# Mutations in a nanobody designed against a fungal small heat shock protein domain

The target was a protein from the fungal order Agaricales that contains a small heat shock protein (SHSP) domain, and the sequence used may represent only one domain of it. The binding site consisted mainly of β-strands, bordered by loops and a short helical stretch.

Target sequence: MNCRADPSLYTLMVAALPPSITSDMVTISANKGDRLRINAQAWGGENAAHYEWQVSFPPRDVDLSRVQARFENGGLTVRVPRFSRW

Starting nanobody: QVQLQESGGGLVQPGGSLRLSCAASGFTFDDYDMSWVRQAPGEGREWVSDISAYSEIKFYADSVKGRFTIARDNVKNTLYLLMDSLKSDDTAVYYCARLKPDYDWFWNEYDHWGQGTQVTVSS

Here is the predicted structure of the unmutated complex.
Amino acid sequence: MNCRADPSLYTLMVAALPPSITSDMVTISANKGDRLRINAQAWGGENAAHYEWQVSFPPRDVDLSRVQARFENGGLTVRVPRFSRW
Amino acid sequence: QVQLQESGGGLVQPGGSLRLSCAASGFTFDDYDMSWVRQAPGEGREWVSDISAYSEIKFYADSVKGRFTIARDNVKNTLYLLMDSLKSDDTAVYYCARLKPDYDWFWNEYDHWGQGTQVTVSS
Repeated sequence: MNCRADPSLYTLMVAALPPSITSDMVTISANKGDRLRINAQAWGGENAAHYEWQVSFPPRDVDLSRVQARFENGGLTVRVPRFSRW
Repeated sequence: QVQLQESGGGLVQPGGSLRLSCAASGFTFDDYDMSWVRQAPGEGREWVSDISAYSEIKFYADSVKGRFTIARDNVKNTLYLLMDSLKSDDTAVYYCARLKPDYDWFWNEYDHWGQGTQVTVSS
């Protein structure tokens, strides 16, 4: 998983997920402050493909209630807004 | 005109279950990410869960993950929140909210809100 940091936004990118993972199998969870968890679980029980990532951000840097995600062509993009303002 | 109307709230004992519904009209429901946000008495609003447009990627606050399930029905233009294993801390007014269109890279703001539905978990 790769992360790009812009002044207003972190972009998290996961590429090349197997074809057995579709977007409805993706779940994202967050605490109130600084920790984001991404889960992708294929159908097929315990032996199915399973991916988990956890990302921690600097304190008070991000608004985890406003995370967006898109899933296209086996790639997952997660956008995490930062509190930085101009 | 955009309208969001929540229903399904009520009084329930700890460990109980509820299903909230949010009927949407006045916009192309399929095109919008949708959210549940709650507010307990005397507190600020607390984000609960989102569901993305089209791809239906699901987002949860850690406090509700594993207990709550967000879903949408794009035929009926309805957002759902299935709440299981309810706790007293879940007592709040639950709001349905629409998120700005997916072209907004920087500010994922709620641009419309429902009236809210009361959920009370008491022992």

Residues are numbered sequentially along each chain, without an antibody numbering scheme. All structures and binding effects were computed, and experiments might show something different.

In the starting model, binder residues 58 to 62 ran alongside the target strand from Val26 to Ala30, joined to it by backbone hydrogen bonds. A second target segment, Ser65 to Arg70, met residues from the framework and all three complementarity-determining regions (CDRs). Each round tested a mutation against the reference, the best design up to that point, which was initially the starting nanobody.

## Round 1: D33Y

Binder Asp33, in CDR1, formed a salt bridge with target Arg70. For binding to the target, its replacement by tyrosine was predicted to be detrimental, and the mutation was dropped. The variant could not be placed reliably on the target, but a bulky neutral ring would presumably forfeit the attraction to the arginine.

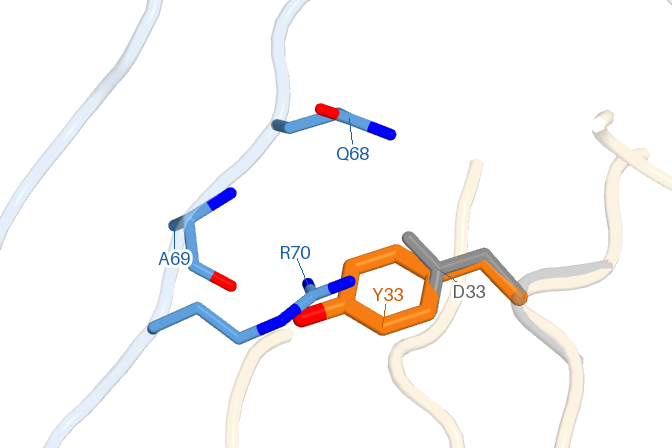
D33Y is overlaid on the reference pose near target Gln68, Ala69 and Arg70, with the old side chain gray, the new one orange and the target residues blue. Dashes in these pictures mark polar contacts in a single prediction; the description keeps to bonds found in a majority of the models.

## Round 2: K58D

Binder Lys58, in CDR2, paired its backbone with those of target Val26 and Ile28. With K58D, the binder was predicted to hold the target less firmly, so lysine stayed. No dependable structure emerged. The long, positive lysine probably suited the neighborhood of target Asp24 better than a short acid did.

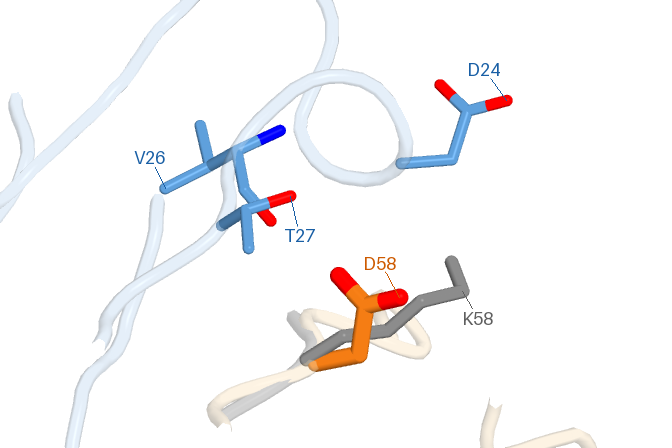
K58D is superimposed on the reference pose beside target Asp24, Val26 and Thr27.

## Round 3: N108G

Binder Asn108, in CDR3, lay against target Arg66 and Gln68, hydrogen bonding to Gln68 and to the backbone of Arg66. The N108G variant probably bound worse, according to the model, and was set aside. Its binding geometry was uncertain, but removing a side chain that was engaged in this reference offered a plausible explanation.

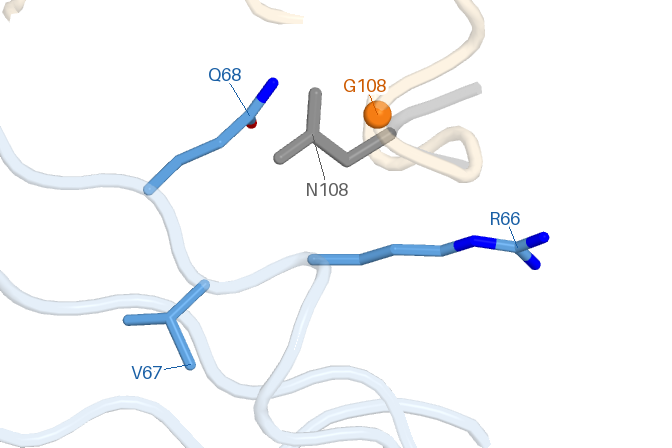
N108G is shown with target Arg66, Val67 and Gln68.

## Round 4: E56K

Binder Glu56, in CDR2, only grazed target Ser23 and Asp24. In the calculations, E56K appeared to boost binding, and the variant became the reference. Lys56 made equally light contact with the same residues. Because charges interact at a distance, the likely benefit was the exchange of repulsion from Asp24 for attraction, even without a salt bridge.

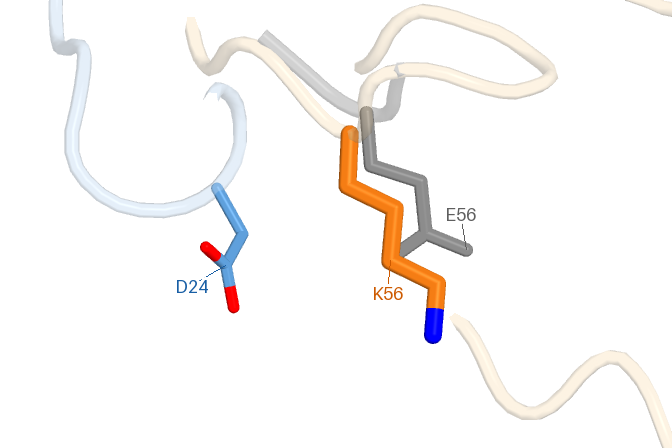
E56K is shown next to target Asp24.

## Round 5: F59Y

The ring of binder Phe59, in CDR2, nestled against target Ile28, Val67, Gln68 and Ala69. With F59Y, the binder was expected to bind far less avidly, and phenylalanine was retained. The model found no convincing arrangement for the complex. Tyrosine adds only a hydroxyl, which suggested that this largely nonpolar patch lacked either room or a hydrogen bonding partner for it.

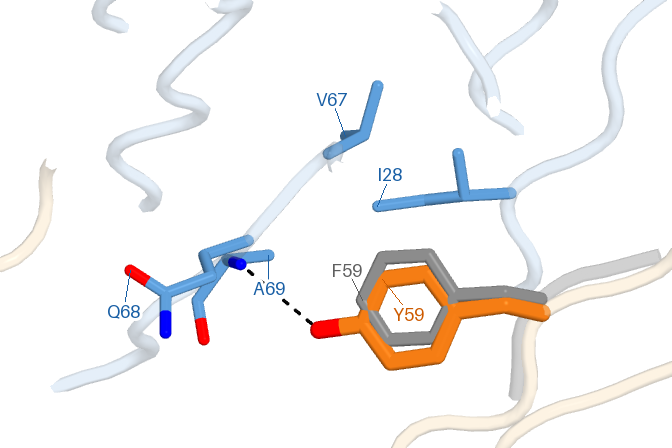
F59Y is shown among target Ile28, Val67, Gln68 and Ala69.

## Round 6: I57V

Binder Ile57, in CDR2, spanned both segments of the site, touching target Ser23, Val26, Ile28, Ala69 and Arg70. For predicted binding, I57V was highly detrimental, and it was rejected. The new contacts could not be established. Valine keeps the branched, hydrophobic character of isoleucine but is one carbon smaller, so the position seemed to depend on a close fit.

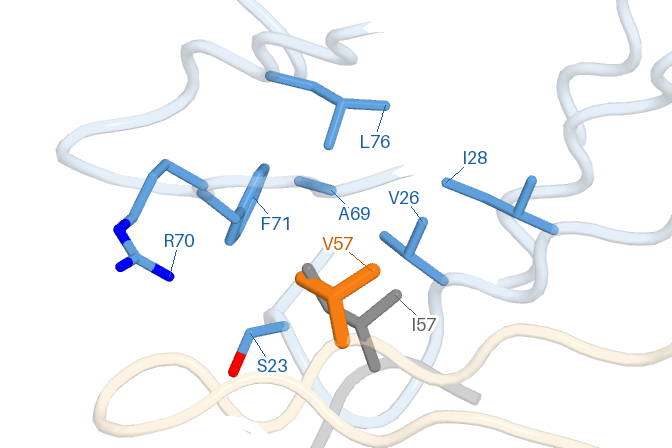
I57V is shown amid target Ser23, Val26, Ile28, Ala69, Arg70, Phe71 and Leu76.

## Round 7: N108G

In the reference carrying E56K, binder Asn108 made only a hydrogen bond from its own backbone to target Arg66. With N108G in this background, the modelled binder held the target more firmly, and E56K+N108G became the reference.

Gly108 preserved the backbone bond. The asparagine side chain had been engaged in round 3 but had no steady partner here, so its removal may have cost little while letting the loop settle more comfortably. The same mutation thus had opposite predicted effects in backgrounds that differed by one residue.

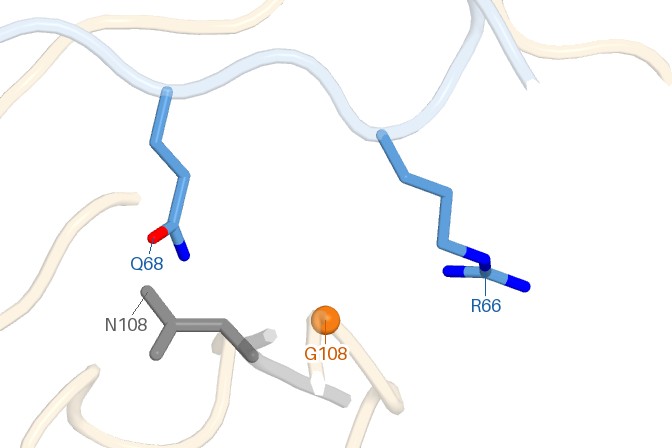
N108G is shown with target Arg66 and Gln68.

## Round 8: K58V

Besides pairing with target Val26 and Ile28, binder Lys58 now donated a side-chain hydrogen bond to the backbone of target Asp24. The K58V variant was computed to bind much worse and was discarded. It yielded no trustworthy pose. Although valine generally suits β-strands, it shares with the aspartate of round 2 a lack of reach and positive charge, which may explain both results.

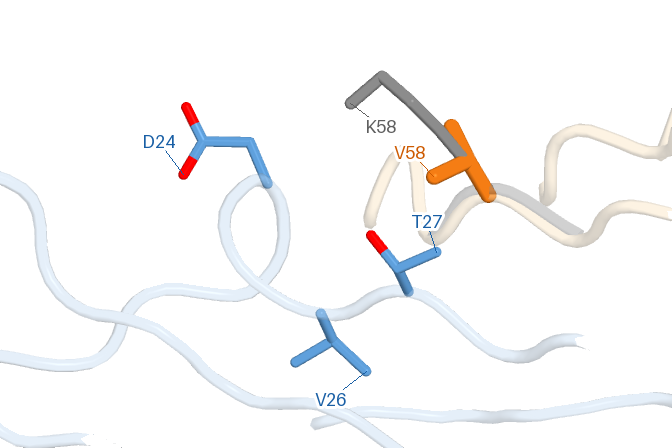
K58V is shown beside target Asp24, Val26 and Thr27.

## Round 9: P101G

Binder Pro101, in CDR3, had no persistent contact with the target. In the predictions, P101G appeared to be neutral, and the reference kept its proline. Gly101 likewise found no lasting partner, suggesting that backbone rigidity at this position mattered little to the interface.

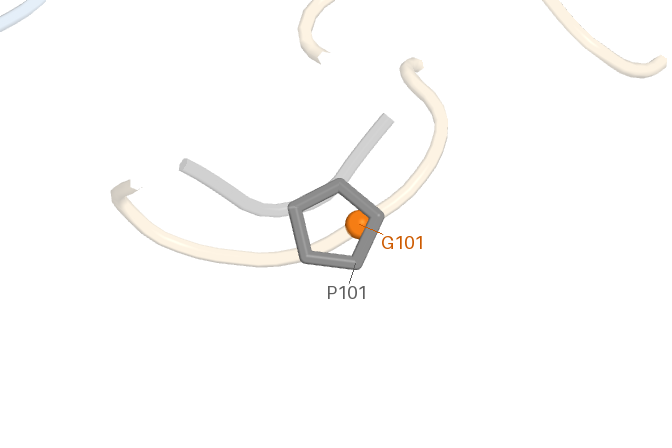
P101G is shown with no target residue near enough to draw.

## Round 10: F106P

Binder Phe106, in CDR3, had rested on target Ser8 and Leu9 in the starting model, but it had no stable target contact in the current reference. With F106P, the model suggested, the binder might well bind more avidly, and the mutation was carried forward. Pro106 made no stable contact either, so direct interactions did not explain the gain. Proline restricts the backbone and may have favored a useful loop shape.

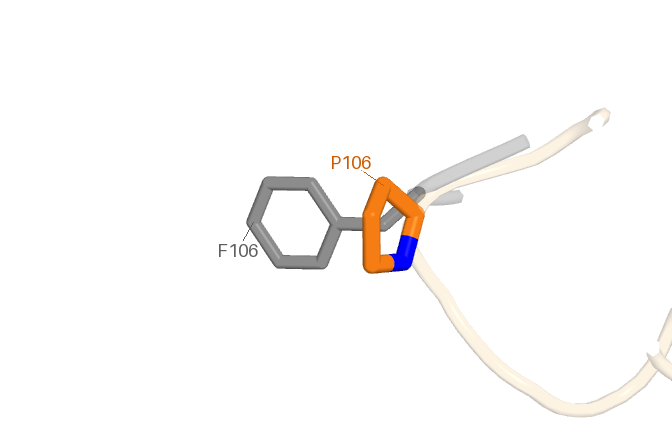
F106P is shown without target residues, none being close enough.

## Round 11: S55L

Binder Ser55, in CDR2, hydrogen bonded through its backbone to target Ser23. For binding to the target, S55L was predicted to be severely detrimental, so serine remained. The variant's position on the target was unresolved. Leucine could in principle make the same backbone bond, but its bulk may have prevented a close approach to the helical stretch.

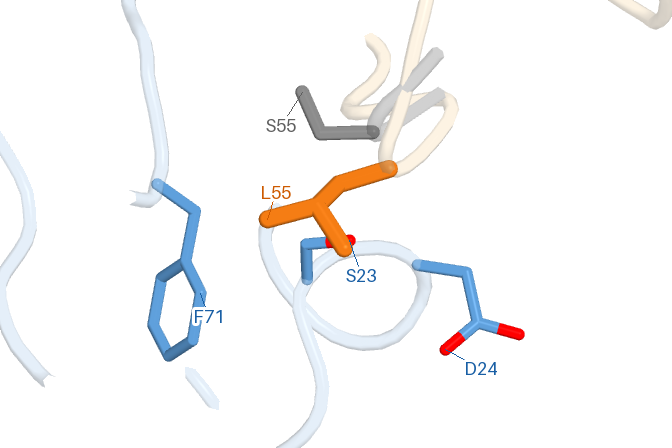
S55L is laid onto the reference pose near target Ser23, Asp24 and Phe71.

## Round 12: L99F

Binder Leu99, in CDR3, just brushed target Gln68. With L99F, the binder was computed to hold the target more firmly, and this variant became the reference. Phe99 lightly touched target Ser65, Arg66 and Gln68, while binder Asp33 gained a hydrogen bond to Gln68. The larger ring may have filled spare space and helped align its polar neighbors.

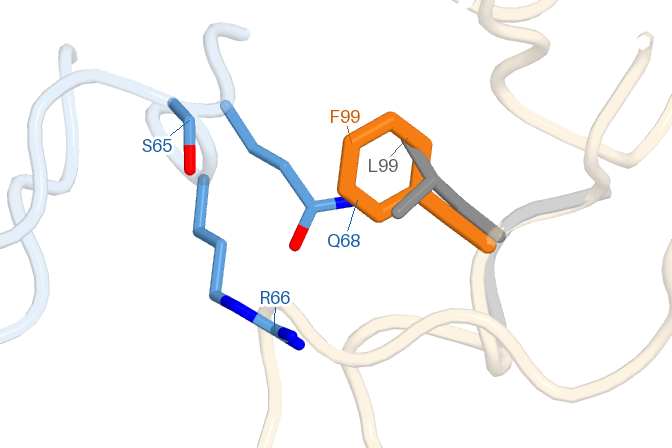
L99F is shown with target Ser65, Arg66 and Gln68.

## Round 13: S55L

Binder Ser55 still bonded to target Ser23 and now also made a backbone-to-backbone hydrogen bond with target Asp24. The S55L variant was again predicted to bind far worse and was not kept. As before, no reliable complex was obtained. A large penalty in two backgrounds strengthened the inference that this position had little room for a bulky hydrophobic group.

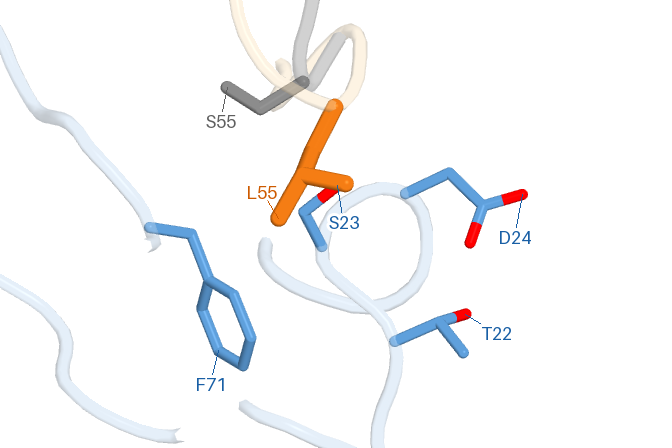
S55L is overlaid on the reference pose beside target Thr22, Ser23, Asp24 and Phe71.

## Round 14: I57R

Binder Ile57 sat against target Val26, Ile28, Ala69 and Arg70. In the calculations, I57R appeared to compromise binding severely, and the reference stood. The variant had no well-defined pose, but arginine would probably force a long, charged group into nonpolar surroundings near the like-charged Arg70. Together with I57V, this pointed to a need for both hydrophobicity and a matching shape.

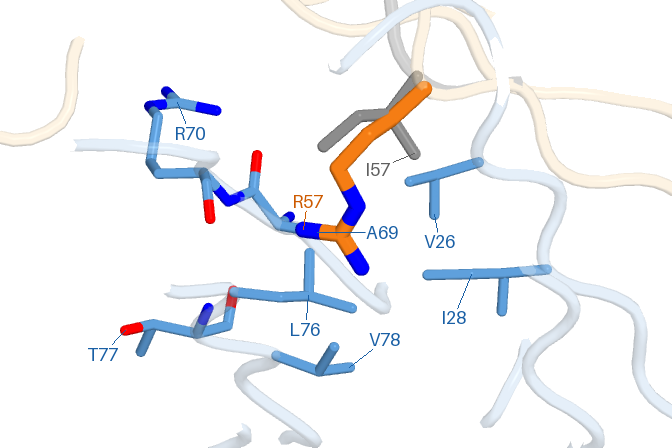
I57R is superimposed on the reference pose among target residues including Val26, Ile28, Ala69, Arg70 and Leu76.

## Round 15: D33S

Binder Asp33 now combined its salt bridge to target Arg70 with a hydrogen bond to target Gln68. With D33S, the binder was expected to bind less avidly, and aspartate was retained.

Ser33 had no lasting target contact, and binder Asp102 also lost its salt bridge to Arg70. A hydrogen bond from binder Asp62 to target Ser29 and packing of binder Trp107 against target Pro81 appeared, but evidently did not compensate. Both serine and tyrosine had fared worse than aspartate, which implicated the missing negative charge.

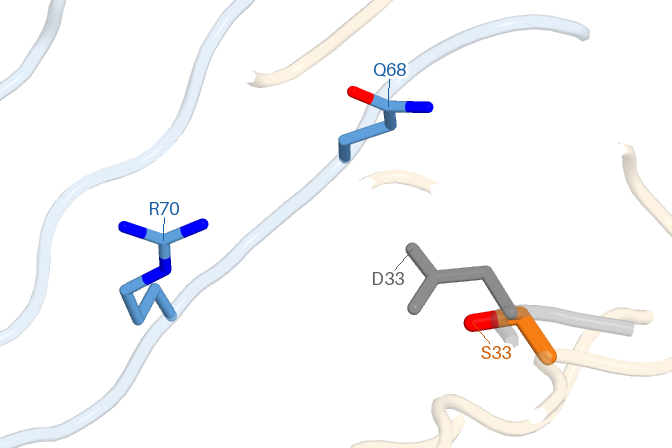
D33S is shown with target Gln68 and Arg70.

## Round 16: G108E

Binder Gly108 hydrogen bonded through its backbone to target Arg66. For modelled binding, G108E was detrimental, so glycine stayed.

Glu108 kept that bond, and binder Trp107 gained a hydrogen bond to the Arg66 backbone and contact with target Pro81. However, binder Asp33 lost its bond to target Gln68, and binder Asp62 lost its salt bridge to target Arg35. Restoring a side chain may have shifted the binder enough to trade useful interactions for weaker ones.

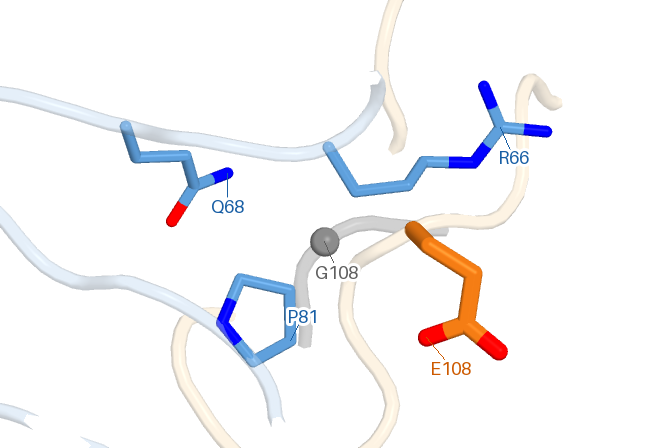
G108E is shown with target Arg66, Gln68 and Pro81.

## The design with E56K+L99F+F106P+N108G

The best design overall carried E56K+L99F+F106P+N108G. It was predicted to bind far better than the starting nanobody, and its interface was modelled with confidence.

Final sequence: QVQLQESGGGLVQPGGSLRLSCAASGFTFDDYDMSWVRQAPGEGREWVSDISAYSKIKFYADSVKGRFTIARDNVKNTLYLLMDSLKSDDTAVYYCARFKPDYDWPWGEYDHWGQGTQVTVSS

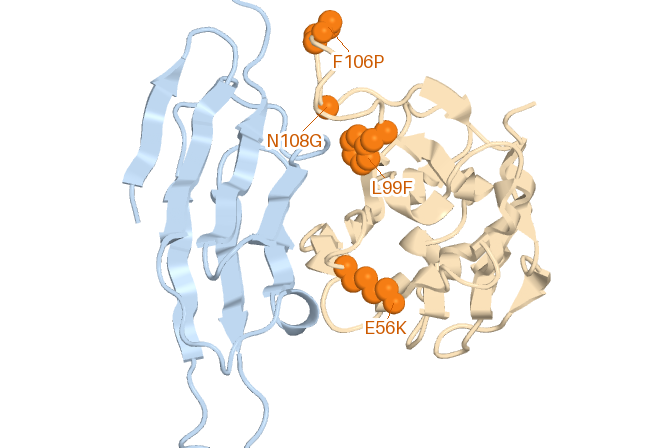
The final complex is shown with the target pale blue, the binder pale orange and the side chains that differ from the start as orange spheres.

## What the target wanted from a binder

The predictions favored an interface built on CDR2 and the adjoining framework. Binder Ser55, Lys58, Tyr60 and Asp62 paired their backbones with the target between Asp24 and Ala30, while binder Ile57 and Phe59 covered the nonpolar surface around target Ile28 and Ala69. Among the residues tested, the preferences were a small serine at 55, isoleucine at 57, phenylalanine at 59, and lysines at 56 and 58 near target Asp24.

Around this core, binder acids met the target's basic residues: Asp33 paired with Arg70, Glu46 with Lys32, Asp62 with Arg35, and Asp102 with Arg70 and Arg79. Of these acids, only Asp33 was tested by mutation. In CDR3, the likewise untested Trp107 lay against target Leu9, Gln68 and Arg79. The models preferred phenylalanine at binder position 99, proline at 106 and, once Lys56 was present, glycine at 108, probably through their effects on loop shape and neighboring contacts.

The predictions argued against adding bulk at binder position 55, shortening or charging 57, replacing the lysine at 58 with a short residue, adding a hydroxyl at 59, or removing the negative charge at 33. They favored leaving the closely fitted core intact and adjusting charge and loop structure at its edges.